The binder covers a surface made mostly of loops, where exposed nonpolar side chains lie beside a stretch rich in glycine and serine and flanked by positive charges. This surface belongs to a probable chemoreceptor glutamine deamidase, CheD, from a Planctomycetota bacterium. All structures and binding outcomes here are computer predictions, not measurements.

Target sequence: MAGLDFAKEGQLLETLLGSCVGIVLWDRARKHGALAHIMLSDSAGRSGSVGKYADTAIPAMIQQLRSWGSLPSDLVSKIAGGATMFGSRTANDVGEKNIQAVRAHLKRFGVRIVAEHIGGTQGRVIRFNPADGSVQVTIARNVVAVL

Starting minibinder, 76 residues: GVRERLLAALAELRRLRDEIDPIEMGFAVDYYFQVFADDFSDEDLDEYMGLSSRRDVTPDERIASFARAVSRALAR

Computed backbone of the complex, before any changes:
């Protein structure tokens, strides 16, 4: 599914994040989870893949993980991305809007964010491993963090 | 207008192709899809989202996806 992937132990999920936000949901006990790559904060009634909007991706992630046996209270989240691209720091920063929406929706569904690598001016590559919950963050080919 | 801005964005992506590395090109193309999301069809956005997470997609393929979306937006 565009912008939305699920994995069990033994699989890795990866995405590239400029001003887009990557949302990891992880069930530590069951060693499975999801990665969403959201482009925009609000679907505003638009059709198409649910994975590209924060307001539709997060419920879809939770619904799929529930079908795998995870309740929201079993999940934690790690988020990354949301950089300010091309030097703009205006109030219209898409990355900041995406981060704010992600926080609001995760809170609404009762999923705690336990780690973050967000903002700044550089894009990131992240790799999520459901086996241990790690989210490796790479900037310019260097691993700079493991969430 | 929107036509002028879409064509300018496409030209900038083509200029950057020769100046930044392939992963940075991915970030740049993502950004312009976000900026012009309201001008593109859901089908064009979904096509690009299928490419955006993948390291093996070349700069030319990313630019081509944006160019198709621009062409379709301008034809409407």
């Amino acid at each position: 599914m565009a912008g939305l992937d699920f994995a069990k132990e033994g699989q890795l999920l990866e995405t590239l994040l400029g001003s887009c936000v990557g949302i990891v949901l992880w069930d530590r006990a069951r060693k499975h989870g999801a990665l969403a790559h959201i482009m925009l904060s609000d679907s505003a009634g638009r059709s198409g893949s649910v994975g590209k909007y924060a307001d539709t991706a997060i419920p879809a992630m939770i619904q799929q993980l529930r079908s795998w046996g995870s309740l929201p209270s079993d999940l934690v989240s790690k988020i990354a991305g949301g950089a300010t691209m091309f030097g703009s720091r205006t109030a219209n920063d898409v990355g900041e809007k995406n981060i704010q929406a992600v926080r609001a929706h995760l809170k609404r569904f009762g999923v705690r964010i336990v780690a973050e690598h967000i903002g700044g001016t550089q894009g990131r590559v992240i790799r999520f491993n459901p086996a241990d919950g790690s989210v490796q963050v790479t900037i310019a080919r260097n691993v700079v963090a493991v969430l | 207008g929107v036509r002028e801005r879409l064509l300018a964005a496409l030209a900038e992506l083509r200029r950057l192709r020769d100046e930044i590395d392939p992963i940075e090109m991915g970030f740049a193309v993502d950004y312009y899809f976000q900026v012009f999301a309201d001008d593109f069809s859901d089908e064009d956005l979904d096509e690009y989202m299928g490419l955006s997470s993948r390291r093996d997609v070349t700069p030319d393929e990313r630019i081509a996806s944006f160019a198709r979306a621009v062409s379709r937006a301008l034809a409407r």

The binder presents its second and third helices. On the second, Phe27 and Tyr31 lie against the target's Met85, and Gln34 reaches the target's Ser19 and Met39. On the third, Met49 also meets Met39, while Asp46 pairs with the target's Lys52. Mutations always refer to the binder, and the starting design is the first running best.

Scoring of Y31I+R54W against the target places it far below the running best. Binder Tyr31 rests on the target's Met85 and Phe86, whereas loop residue Arg54 only grazes the target's Leu16. The variant has no reliable pose, so we cannot read new contacts. Losing the ring may matter, but so may the bulky tryptophan.

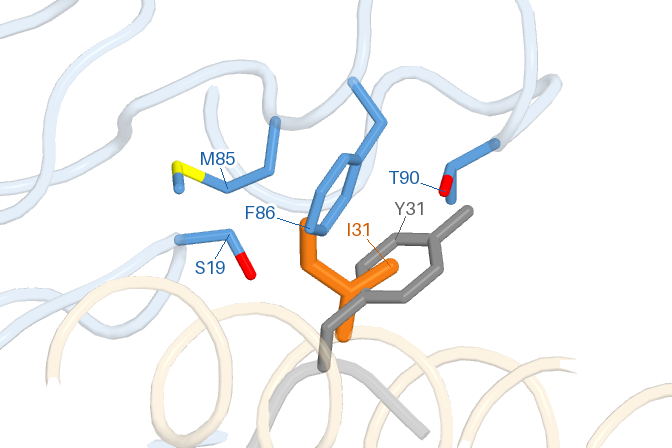
Y31I near target Met85 and Phe86, with the old side chain gray, the new one orange and target residues blue. The close-ups each come from a single predicted structure, whose polar contacts are dashed; the text counts only contacts that most of the models share.

The modeled complex suggests that E19R+M49F tightens binding. Binder position 19, in a loop, makes no lasting contact as either residue. Phe49 keeps the methionine's contacts with target Ala2, His37, Met39 and Lys52, and adds Gly3, Ser49 and Gly51. A broad, rigid ring plausibly fills this site better, although the mutations are not tested apart. Both carry forward.

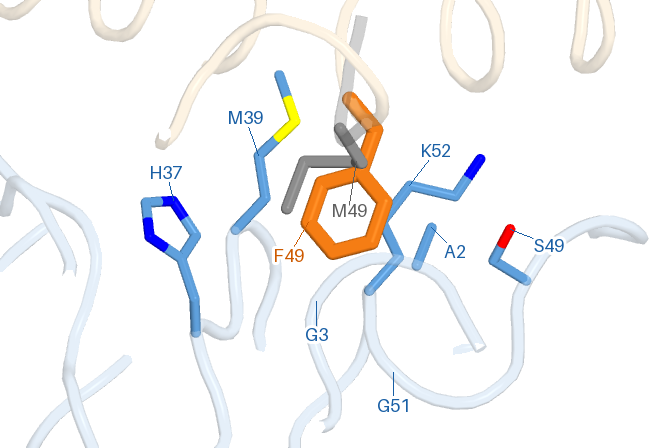
M49F among target Ala2, His37, Met39 and Lys52.

Per the model, D46R+S53Y probably impairs recognition of the target severely. Binder Asp46 forms a salt bridge with target Lys52 and a hydrogen bond to the backbone of target Ser49. Arginine loses both and brings positive charge to an already positive region. Binder residue 53, now tyrosine, leaves target His37 for Glu14 and Thr15, and the pose shifts. Charge reversal and added bulk could both contribute.

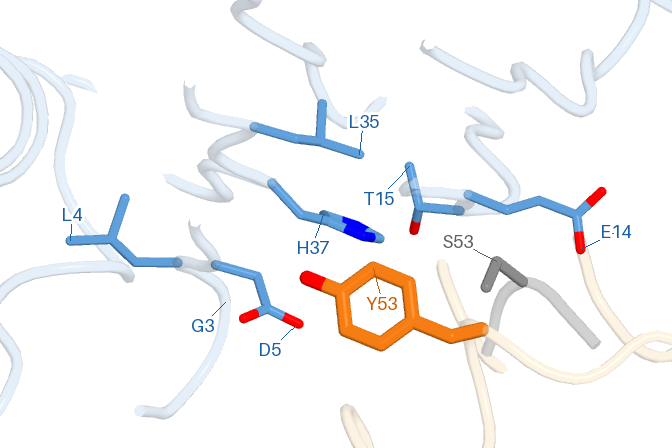
S53Y near target Glu14, Thr15 and His37, with the old binder laid onto the new pose.

When introduced into this binder, F27W+Y31F is predicted to impair binding. Binder Phe27 fits among the target's Leu16, Leu17, Gly18, Met85, Gly123 and Arg124. Tryptophan, though larger, loses Leu16 and Arg124, while Phe31 retains the tyrosine's partners. This points tentatively to a poor fit at position 27.

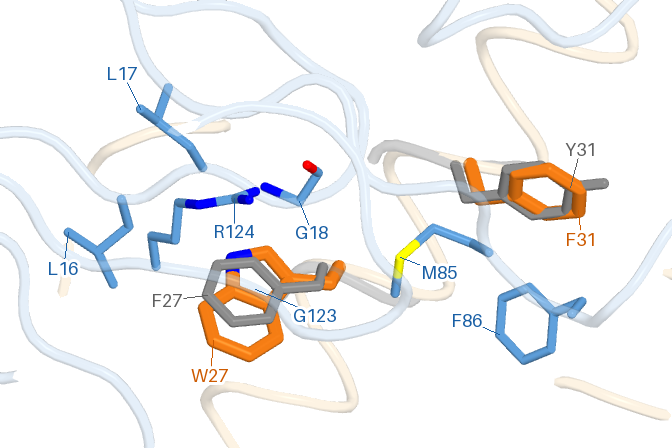
F27W+Y31F beside target Leu16, Leu17, Met85 and Phe86.

Should D30F+D46E be adopted, the target is expected to be held more weakly. On the binder's second helix, Phe30 extends the aspartate's contact with target Cys20 to His37 and Met39. Glu46 preserves the salt bridge to target Lys52 and adds a hydrogen bond to target Ser49. Binder Gln34 loses touch with target Leu40, but the contacts offer no clear explanation. A more extensive interface need not be a better one.

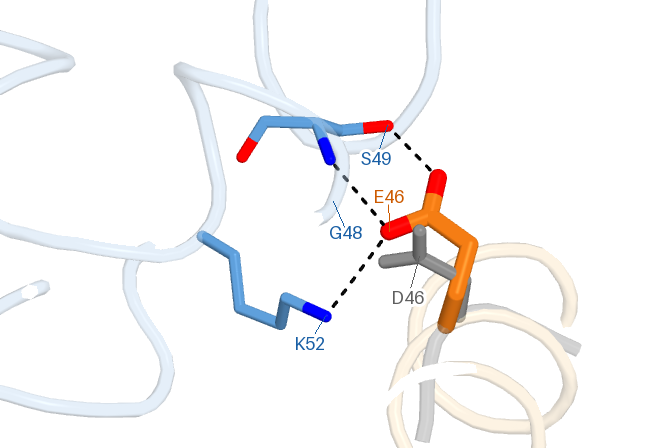
D46E with target Gly48, Ser49 and Lys52.

Scoring places D42S+R54F below the running best. Asp42, on the binder's third helix, lies against target Arg46 and hydrogen bonds to both the side chain and backbone of target Ser47. Serine keeps only the backbone bond, and binder Phe54 merely brushes target Ala2. The cost could come from lost polar contacts or from a ring left with little to cover.

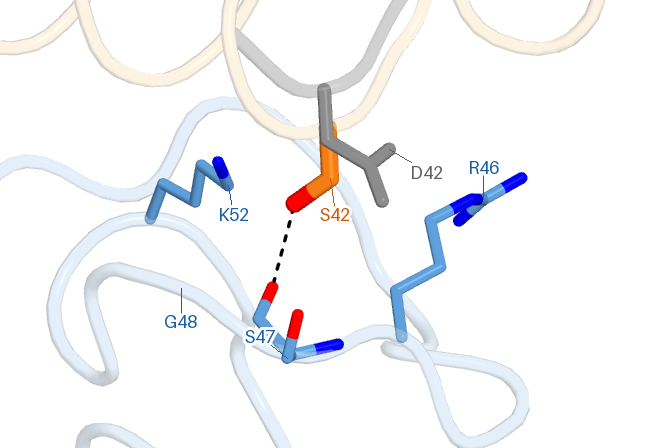
D42S near target Arg46 and Ser47.

The modeled complex suggests that A28L+S53N leaves binding about unchanged. Binder Leu28 touches target Phe86 just as alanine does, and binder Asn53 touches target His37 just as serine does. These positions apparently have room for some growth, but the added atoms find no new partners.

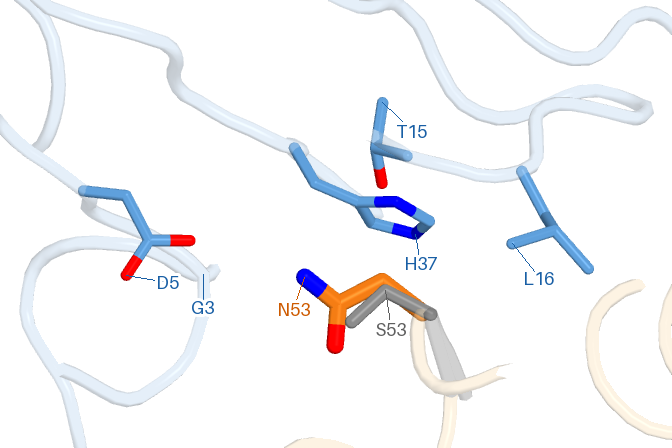
S53N near target Thr15 and His37.

Per the model, Y31F+R55M probably leaves recognition intact. Binder Phe31 stays on target Met85 and Phe86 and also reaches Ser88, so the tyrosine hydroxyl seems dispensable. This strengthens the suspicion against Trp27 earlier. In the binder's loop, Met55 gives up a salt bridge with target Glu14, but escapes the like charge of target Arg127 and gains nonpolar contact with target Leu16 and Val125. These effects may cancel.

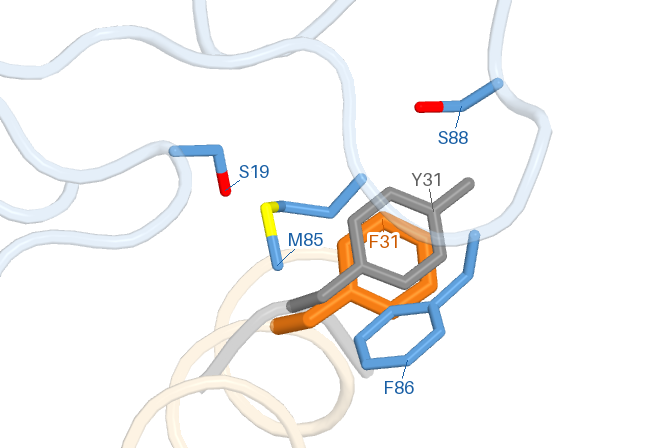
Y31F beside target Met85, Phe86 and Ser88.

Introduced alone, Y31T is predicted to impair binding. The short threonine still touches target Met85 but no longer reaches Phe86. Because this mutation is isolated, the cost belongs to position 31. Together with the isoleucine and phenylalanine variants, it suggests that an aromatic ring suits this spot better than a beta-branched side chain, which also sits less comfortably in a helix.

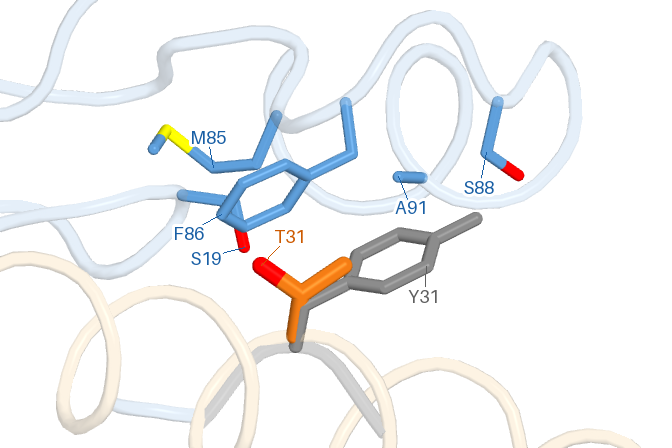
Y31T near target Met85 and Phe86.

Should D21H+Q34R be adopted, the model expects a much weaker hold on the target. Binder Gln34 hydrogen bonds to the backbone of target Met39 while nestling against Leu40 and Val94. Arginine keeps that bond and adds others to target Ser19, yet loses both nonpolar neighbors. In a binder loop, His21 gains a hydrogen bond to target Arg141. A likely reading is that a long, charged side chain fits position 34 badly, although His21 may share the cost.

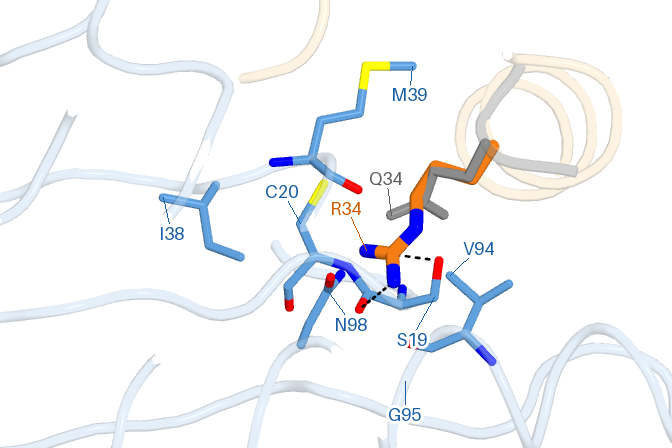
Q34R among target Ser19, Met39 and Val94.

Scoring places R55L+V57G about level with the running best. Binder Leu55 trades the salt bridge to target Glu14 for packing along Glu14, Thr15, Leu16 and Val125, much as methionine does. Binder position 57 has no lasting contact before or after. Again the salt bridge appears replaceable.

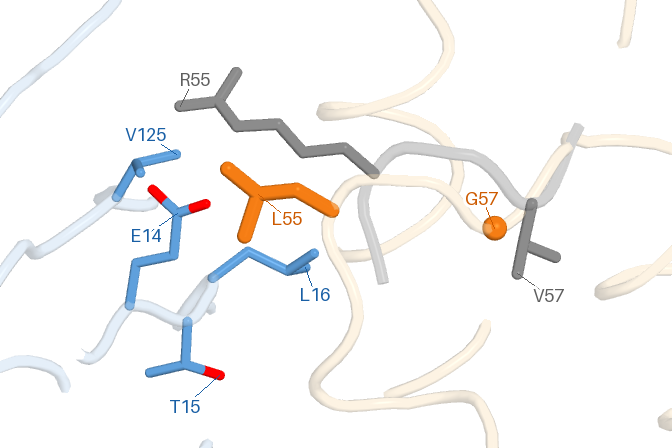
R55L+V57G with target Glu14, Thr15, Leu16 and Val125.

The modeled complex suggests that L16F loosens binding. The binder's Leu16, on its first helix, scarcely reaches target Phe86, and phenylalanine makes fuller contact, while binder Asp42 loses its packing on target Ser47. The new contact does not account for the decline. Perhaps the ring disturbs the packing between the binder's own helices.

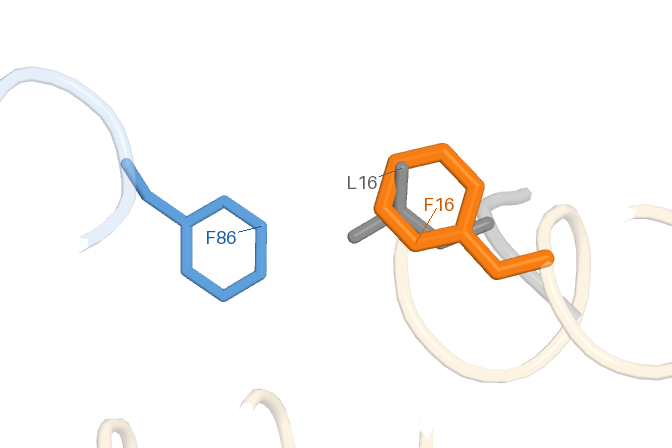
L16F next to target Phe86.

Per the model, G50A probably enhances recognition, and it joins the running best. The new methyl group on the third helix only skims target Ala2. Elsewhere, binder Asp42 gains a salt bridge with target Arg46, and binder Asp30 moves from target Cys20 to Met39. Alanine favors helices far more than glycine does, so the benefit may come from steadying the helix that carries the binder's Asp46 and Phe49.

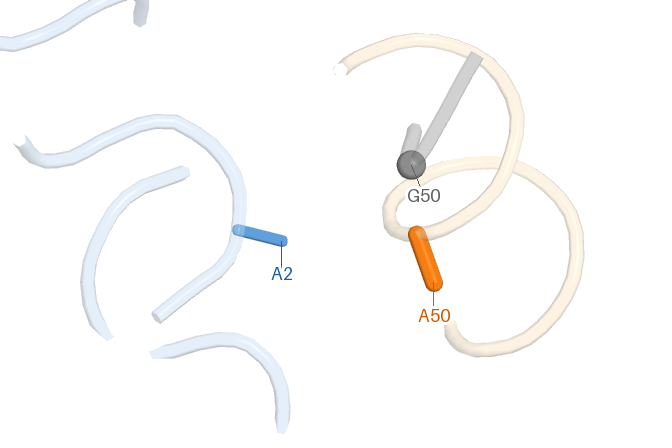
G50A near target Ala2.

When introduced into this binder, L74I has essentially no effect on predicted binding. This position on the fourth helix makes no sustained target contact with either side chain, so a neutral result for such a conservative swap is unsurprising.

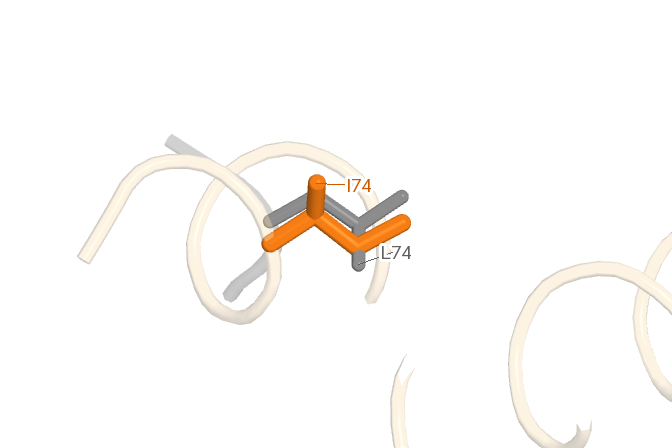
L74I, with no target residue close enough to be drawn.

Should Q34F+D42E be adopted, the target is predicted to be held far more weakly. Binder Phe34 lies against target Ser19, Cys20, Met39, Leu40 and Val94, but cannot make the glutamine's hydrogen bonds to Ser19 and the Met39 backbone. Binder Glu42 exchanges the salt bridge with target Arg46 for hydrogen bonds to target Ser47 and Gly48. Neither mutation is isolated, but alongside the arginine variant, this suggests that position 34 needs both polarity and a close fit.

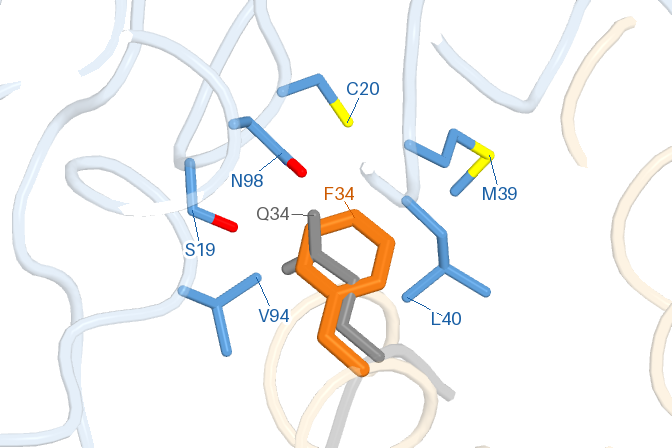
Q34F among target Ser19, Met39, Leu40 and Val94.

Scoring puts A37V+A50L below the running best. Binder Val37 still meets target Leu40, and binder Leu50 only grazes target Gly3 and Ser49. The pose shifts, and the binder loses the contact of Gln34 with target Leu40 and the salt bridge of Asp42 with target Arg46. Extra bulk may be nudging the helices out of place, though we cannot say which mutation does it.

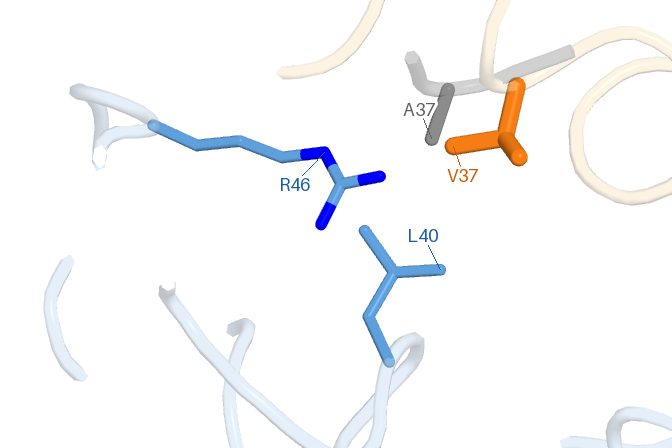
A37V beside target Leu40 and Arg46.

The modeled complex suggests that A50E makes little difference to binding. Like alanine, the binder's glutamate makes only glancing contact with target Ala2. Position 50 can therefore take a longer side chain, which casts more suspicion on Val37 in the previous variant. Glutamate is also comfortable in helices, consistent with a mainly structural role here.

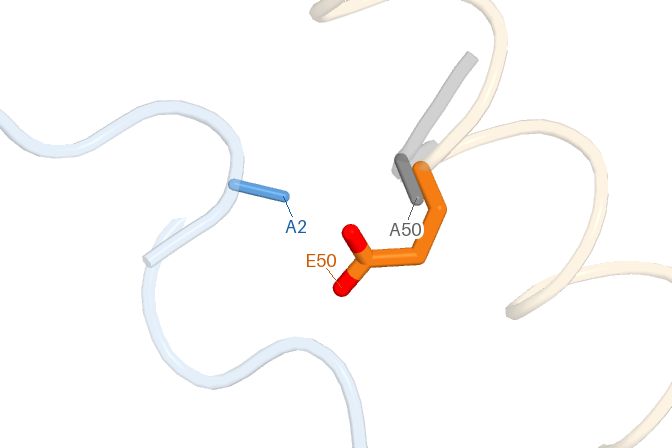
A50E near target Ala2.

Per the model, E24Y+D42S probably enhances recognition, and both mutations are kept. Glu24, on the binder's second helix, has no stable partner, whereas tyrosine lies against target Met85, a favorable pairing of ring and sulfur-containing side chain. Binder Ser42 still touches target Arg46 but loses the salt bridge. Since D42S appears earlier in a poorer variant, Tyr24 is the likelier source of the gain, though it is never tested alone.

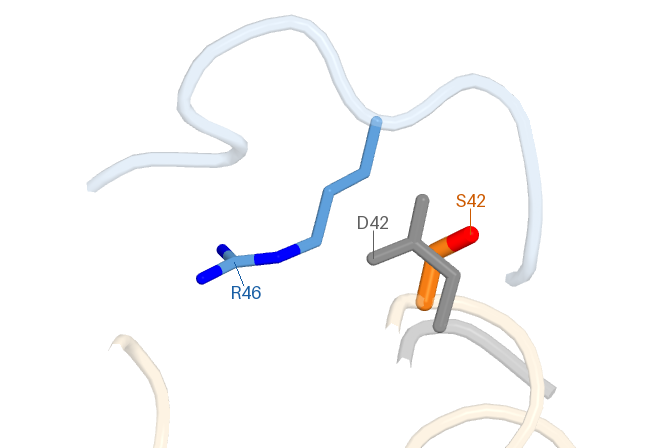
D42S next to target Arg46.

The best design overall carries E19R+E24Y+D42S+M49F+G50A. It ranks far above the start in predicted binding, and its interface is modeled with confidence.

Final sequence: GVRERLLAALAELRRLRDRIDPIYMGFAVDYYFQVFADDFSSEDLDEYFALSSRRDVTPDERIASFARAVSRALAR

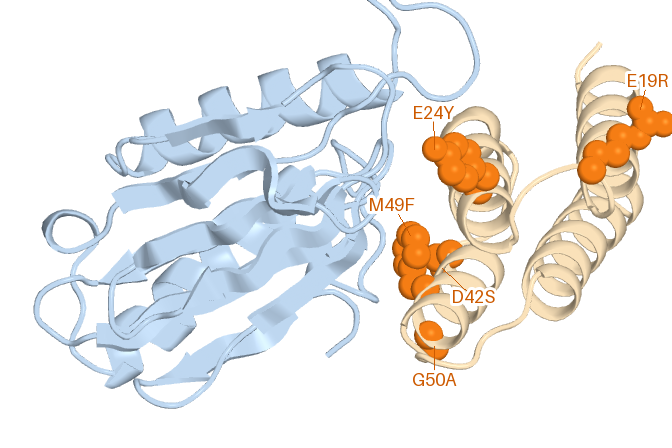
The whole final complex, with the target pale blue, the binder pale orange and side chains that differ from the start as orange spheres.

What does this target want? The predictions favor aromatic side chains over its nonpolar patch around Leu17, Met85 and Phe86: phenylalanine at binder position 27, tyrosine or phenylalanine at 31, and probably tyrosine at 24. They also favor phenylalanine at binder position 49, against target Met39, Lys52 and Tyr53. Between these regions, binder Gln34 supplies a neutral amide that hydrogen bonds to target Ser19 and the Met39 backbone while fitting against Leu40 and Val94.

Toward the target's positive loop, the best design keeps aspartates at binder positions 38 and 46, the first paired with target Arg46 and the second bonded to target Ser49, although position 38 is never varied. Salt bridges from binder positions 42 and 55 appear optional. The predictions favor a helix-forming residue over glycine at binder position 50, and perhaps a small one at 37.

On the binder, the predictions argue against threonine at 31 and phenylalanine at 16. With less certainty, since these come from paired mutations, they also disfavor isoleucine at 31, tryptophan at 27, arginine or phenylalanine at 34, positive charge at 46, and large rings at 30, 53 and 54.